The binder covered a sheet surface and adjoining loops on a DUF3617 family protein from Vineibacter terrae, where hydrophobic side chains lay among charged ones. All structures and outcomes described here came from computation, with no experimental measurement.

Target sequence: MAGSGLRFRFAAAALAASLAGLSAAAARAEEPVAMNAFAVWTSEGAVTRTAEKKLAMASALTGTLFVETPEGPVDTGRIVCPAMVQVETETGHQSGNGFCTFTAYDGAQAFGTWECTGVHLVGCSGKFQLTGGTGRLATIKGSSSLVLRGRFHELDVQLGKAASYTVSGIALWRDLRLESQ

Starting binder, a 63-residue minibinder: SIKVAPFIEGDEAFLQIYDEDDPDDEYFLIAERTEETETEVTFSGWVYHKGKISRATVTLIKQ

Predicted complex (target, then binder):
């Protein structure tokens, strides 16, 4: 008998591709627009000790961006998010900040900055700001909450040297509100 | 064995699901709670796997 109280079952159905996404919503943002998005990402980076009880990680999160619509998530492009994270080794507290570039498949880009705090090996939550872009997104501005989660505990970081590791996870942008010009 | 790294906030759930023996073969569930009983909770939404998004339902058995 399995001792866990959790089981899971999958039921999956084919998803029809849609071209709607971040860029379409931004193009129509004459008035406040709220939306949700997520990304599935991998992270490659380096970790080192920056103080007796602190570790720092410099990494880049790369992955696929989905904008959520009533018909389901729409693959709208790619993310690249440089990230700086510091962990207090005795308490497990962590803080992070960084940037993101979202690149739509037509080449238009949106840029943002973020910060978050959380618990070591779980992830972090915080805020995200869109600060501009290129092409049809050149004037994009807005803000959201941000949640980052991943399998951080799979890497055993060796102190005193720069250690490399790969982590996978998800990023969630919630209640993303675009500002009118 | 199959592992679940859950993040649940309110009615939203984000589950990273993987086999410890093949950890690069991962599923990401992005879902909402649609039903809860004394013994089960059900999340319905979308699963990402190997670049593909599909509808998915996950039922978790309470202890």
């Amino acid at each position: 008998m399995a001792g866990s109280g959790l089981r899971f079952r999958f039921a999956a159905a084919a998803l029809a591709a849609s071209l709607a996404g971040l860029s379409a919503a931004a193009a129509r943002a004459e008035e406040p627009v709220a939306m949700n998005a997520f990304a599935v990402w991998t992270s490659e980076g380096a970790v080192t000790r920056t103080a007796e009880k602190k570790l720092a990680m410099a990494s880049a999160l790369t992955g696929t961006l989905f904008v959520e619509t009533p018909e389901g998530p729409v693959d709208t492009g790619r993310i690249v998010c440089p990230a700086m994270v510091q962990v207090e080794t005795e308490t497990g507290h962590q803080s992070g900040n960084g940037f993101c570039t979202f690149t739509a498949y037509d080449g238009a880009q949106a840029f943002g900055t973020w910060e978050c705090t959380g618990v070591h090996l779980v992830g972090c939550s915080g805020k995200f700001q869109l600060t501009g872009g290129t092409g049809r997104l050149a004037t994009i501005k807005g803000s959201s909450s941000l949640v980052l989660r991943g399998r951080f505990h799979e890497l055993d970081v060796q102190l005193g040297k720069a250690a490399s590791y790969t982590v996978s996870g998800i990023a969630l942008w919630r209640d993303l509100r675009l500002e009118s010009q | 064995s199959i592992k679940v790294a859950p993040f649940i906030e309110g009615d939203e759930a984000f589950l990273q699901i993987y086999d410890e023996d093949d950890p690069d073969d991962e599923y990401f569930l992005i879902a909402e709670r649609t039903e809860e009983t004394e013994t089960e909770v059900t999340f319905s939404g979308w699963v990402y796997h190997k670049g593909k998004i599909s509808r998915a339902t996950v039922t978790l058995i309470k202890q």

At the start, the binder's first three strands lay across target F38, V40, V147, I170 and L172, flanked by R149, R151 and R174. Its fifth and sixth strands reached target F66 and P73, and the sixth also ran alongside the target's N-terminal segment. All mutations below were made in the binder.

Once F28L/I61R was introduced, the design became a weaker binder in the prediction. In strand 3, F28 had rested against target V40 and G169, whereas leucine met V40 and I170. In strand 6, arginine lost the contact I61 had made with target R7. The pose shifted, and binder Q16 lost its packing against target R151 and its hydrogen bond to the S168 side chain. Either mutation could have contributed, and the starting design remained the running best.

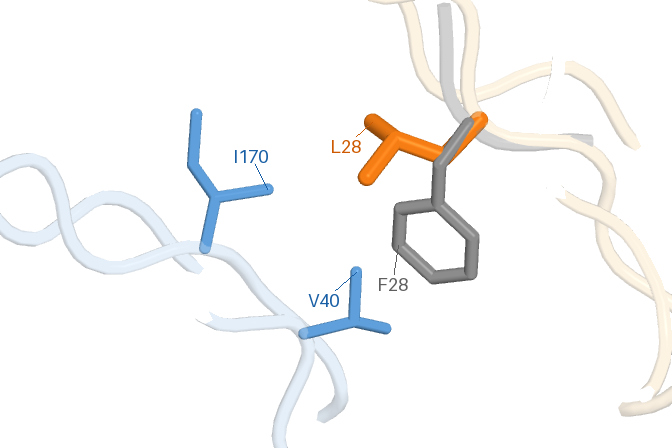
F28L near target V40 and I170, with the old binder laid onto the new pose, the old side chain gray, the new one orange and target residues blue. Throughout, dashed lines are the polar contacts of just the one model drawn; the text goes by what most predictions agree on, which may be fewer bonds.

Against the target, the Y18W/D22R/L29V variant was predicted to perform better than the running best. In strand 2, tryptophan lay against target R151 as tyrosine had, and its broader ring may have suited the flat guanidinium group. Neither loop position 22 nor position 29 in strand 3 held a steady target contact before or after. The gain could not be assigned to one mutation, and all three were carried forward.

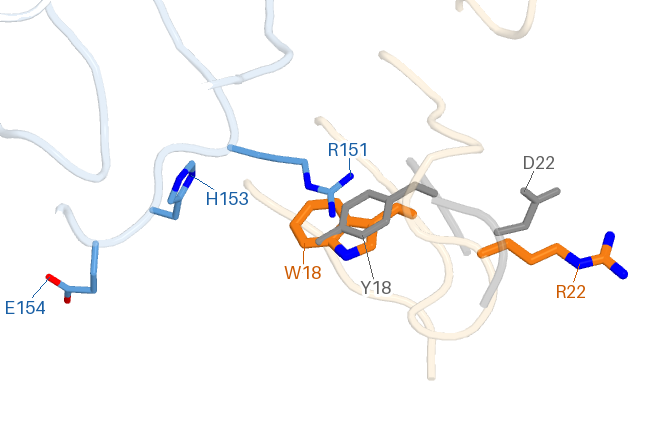
Y18W and D22R with target R151, H153 and E154.

In the F14H/F28L variant, modelled recognition of the target was far poorer. F14, in strand 2, had lain against target L172 and R174, while F28 had covered target V40, G169 and I170. The variant could not be placed reliably, so its contacts were unknown. Shrinking both side chains, and making one more polar, probably left too little hydrophobic cover for this sheet. The pair was dropped.

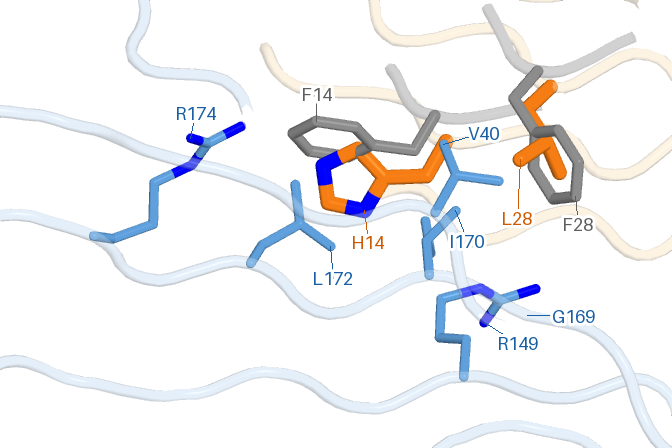
F14H and F28L with target V40, R149, G169, I170, L172 and R174.

Computationally, the binder carrying E26R/V29D bound very unfavorably compared with the running best. Loop residue E26 had formed a salt bridge with target R151 and a hydrogen bond with target S168, and arginine there would be expected to repel R151. V29 had no steady target contact, but aspartate is a poor strand former and may have unsettled the fold. No dependable pose emerged, the two effects could not be separated, and neither mutation was kept.

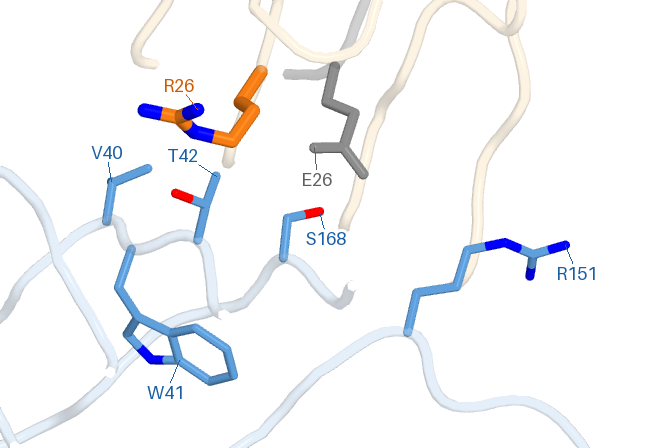
E26R with target V40, W41, T42, R151 and S168.

The T59H/I61N variant showed essentially unchanged predicted binding. In strand 6, T59 had only grazed target L6 and R7, and histidine grazed S4 instead. Asparagine gave up the faint contact of I61 with target G3 and G5. These positions apparently had little to lose, and the running best stood.

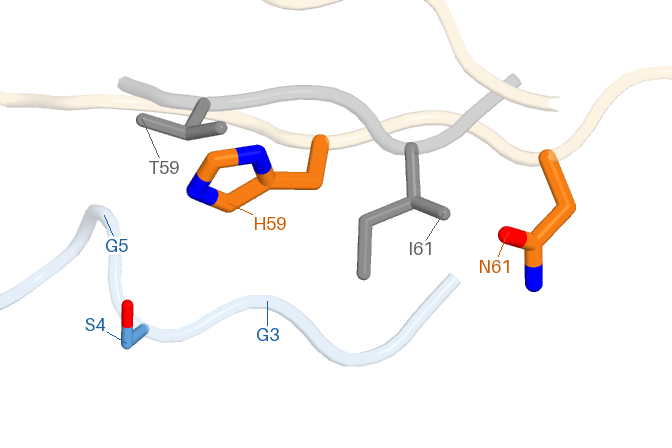
T59H and I61N with target G3, S4 and G5.

What I30A/A56Y produced in the model was much weaker binding. I30, in strand 3, had leaned on target F38, which alanine would struggle to reach. A56, in strand 6, had only brushed target R9, and a bulky tyrosine might have crowded its surroundings. Both explanations remained tentative because no trustworthy pose was found, and the pair was discarded.

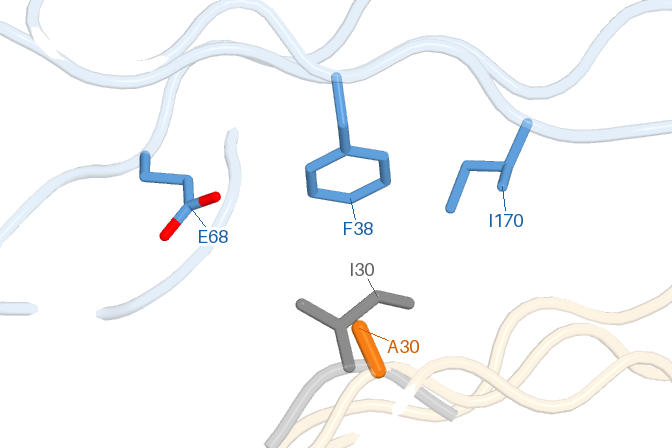
I30A with target F38, E68 and I170.

With F28P introduced, the design became a weaker predicted binder. Proline kept contact with target V40 but lost G169 and I170, and it also lacks the backbone NH used in strand pairing. As the pose shifted, binder F7 left target V147 and L172 for V122, and binder F14 left R174 and gained I170. A new salt bridge from binder E9 to target R149 apparently did not compensate, so F28 stayed.

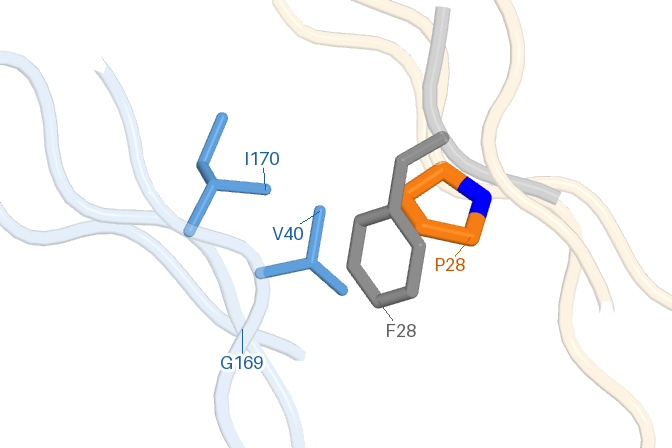
F28P with target V40, G169 and I170.

The variant with F28L alone was computed to perform far worse than the running best. Leucine touched target F38 and I170 but no longer V40 or G169. The binder moved, its Q16 lost the hydrogen bonds to target S168, and its F14 traded target R174 for I170. New polar contacts from binder P6 to target R149 and binder E9 to target R174 did not rescue it. Together with the proline result, this suggested that hydrophobicity was not enough at position 28, where a flat ring over the target's glycine seemed to hold the binder in place. F28 was retained.

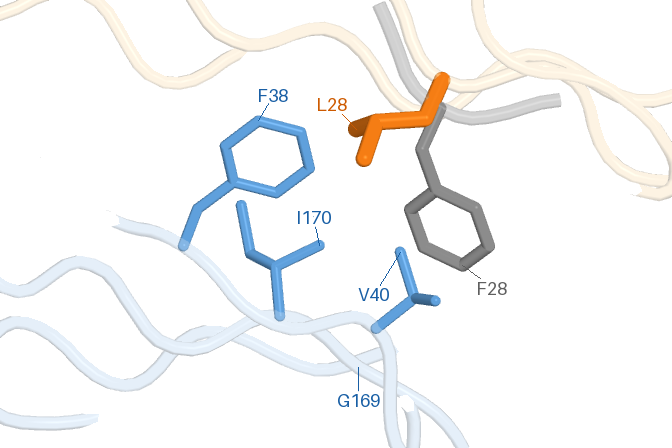
F28L with target F38, V40, G169 and I170.

In the V4T variant, predicted recognition of the target was intact. V4, in strand 1, had touched target L6, while the similarly shaped but more polar threonine made no lasting contact, and the pose shifted. The contact with L6 therefore seemed dispensable. The running best did not change.

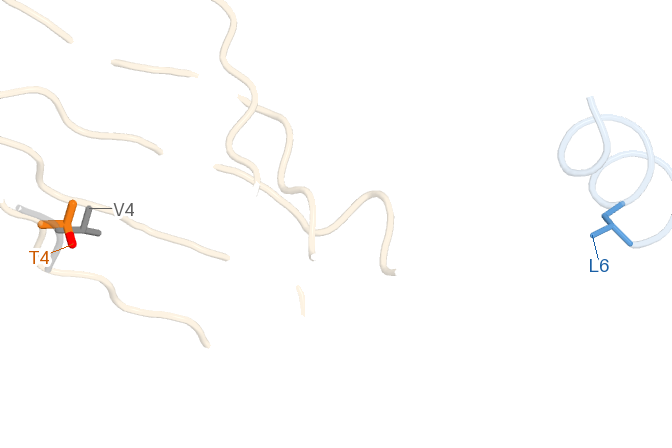
V4T with target L6.

Computationally, the binder carrying L60D bound comparably to the running best. Aspartate sat against target L6 as leucine had, and neighboring binder T59 gained a backbone hydrogen bond to target R7. That bond may have offset the loss of hydrophobic surface, or this end of strand 6 may simply have mattered little. The mutation was not adopted.

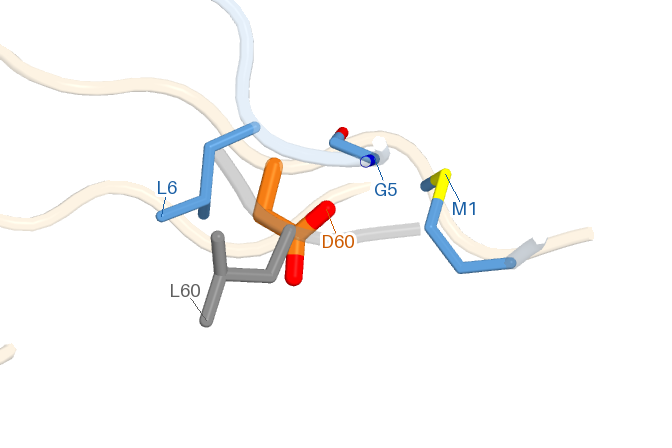
L60D with target M1, G5 and L6.

The I17Y/V58W variant showed poorer predicted binding. I17 in strand 2 and V58 in strand 6 had both contacted target F8. Neither aromatic replacement kept a steady target contact, and the pose shifted. The larger rings may have crowded out F8 or disturbed the binder's own packing, though their separate effects were unknown. Both were rejected.

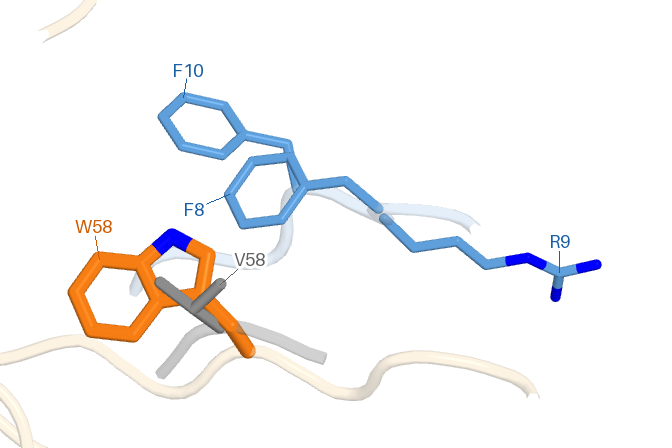
V58W with target F8, R9 and F10, the old binder laid onto the new pose.

What I61E produced, as far as the model could tell, was unaltered binding. Glutamate lost the slight contact with target G3 and G5, and in the shifted pose binder F14 picked up target I170. As with asparagine earlier, a polar side chain was tolerated at this marginal position. The running best was kept.

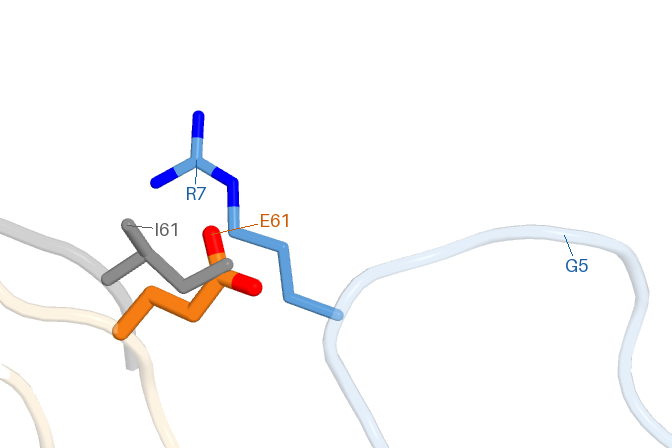
I61E with target G5 and R7.

Once F14Y was introduced, the design became a tighter binder in the prediction. Phenylalanine had contacted target L172 and R174. In an adjusted pose, tyrosine kept both, added target F38, E68 and I170, and formed hydrogen bonds with E68 and R174. A ring tipped with a hydroxyl appeared well matched to this boundary between hydrophobic and charged surface. F14Y joined the running best.

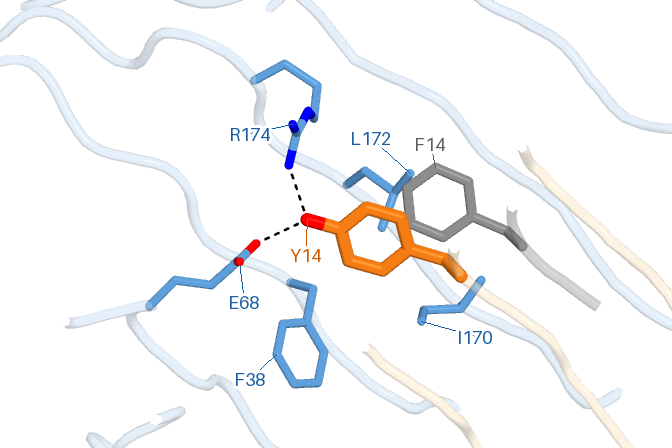
F14Y with target F38, E68, I170, L172 and R174.

Against the target, the A5L/F7Y variant was predicted to outperform the running best. In strand 1, A5 had made no steady contact, whereas leucine reached target G150 and R151. Y7 kept the contacts of F7 with target V147, R149 and L172. The added packing at position 5 was a plausible source of the gain, but neither mutation was tested alone. Both were carried forward, although binder E12 now sat close to the like-charged target E68.

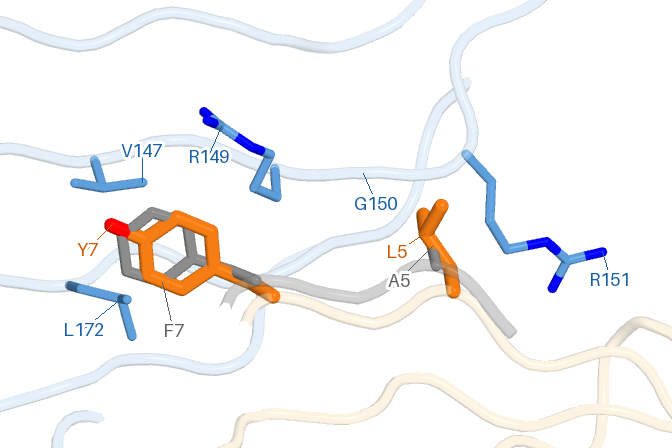
F7Y and A5L with target V147, R149, G150, R151 and L172.

In the E9D/W18Y/E32K variant, computed recognition of the target was about the same. In strand 1, E9 had formed a salt bridge with target R174, which the shorter aspartate scarcely reached. Tyrosine at 18 still lay against target R151, and position 32 in strand 3 had no steady contact either way. Unless the effects cancelled, neither this salt bridge nor the larger ring was essential. None of the three was retained.

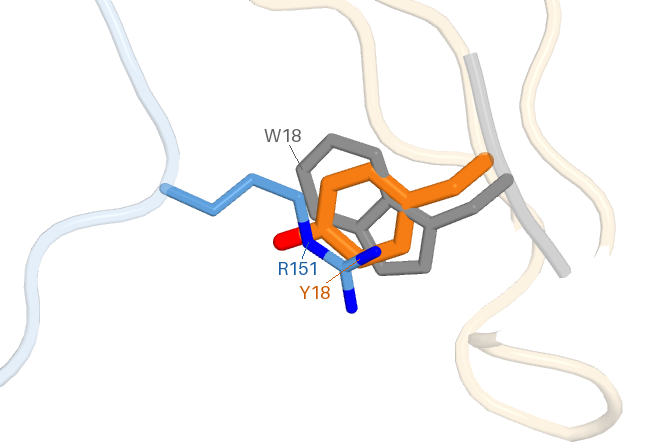
W18Y with target R151.

The best design overall carried A5L/F7Y/F14Y/Y18W/D22R/L29V. It was predicted to bind far better than the starting design, with a confidently modelled interface.

Final sequence: SIKVLPYIEGDEAYLQIWDEDRPDDEYFVIAERTEETETEVTFSGWVYHKGKISRATVTLIKQ

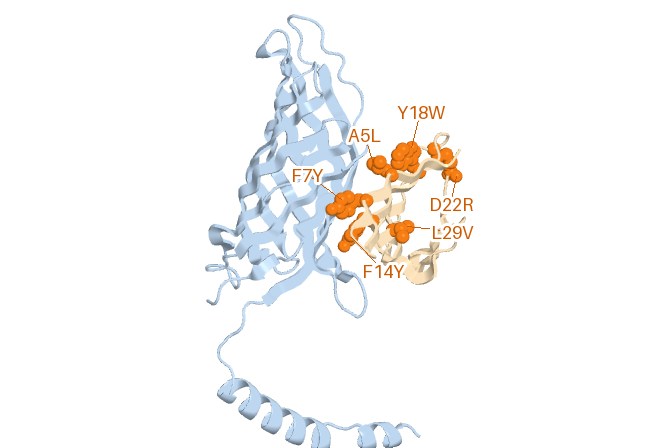
The final complex, with the target pale blue, the binder pale orange and side chains that differ from the start shown as orange spheres.

For this target, the predictions favored aromatic cover of the hydrophobic sheet, with polar partners at its rim. The clearest preferences were binder F28 over target V40, G169 and I170, and binder Y14 bridging the hydrophobic patch to target E68 and R174. With less direct support, they favored binder I30 against target F38, Y7 by target V147, R149 and L172, and L5, an aromatic residue at 18 and an acidic one at 26 around target R151. Binder Q16, hydrogen-bonded to target S168, and binder W46, Y48 and I53, covering the region around target F66 and P73, completed the interface but were never varied.

The predictions argued against leucine or proline at binder position 28. From combined mutations only, they also cautioned against histidine at 14, arginine at 26, aspartate at 29, alanine at 30 and bulky rings at 17, 56 and 58. Binder positions 4 and 59 to 61, beside the target's N-terminus, tolerated several polar substitutions but gained nothing from them.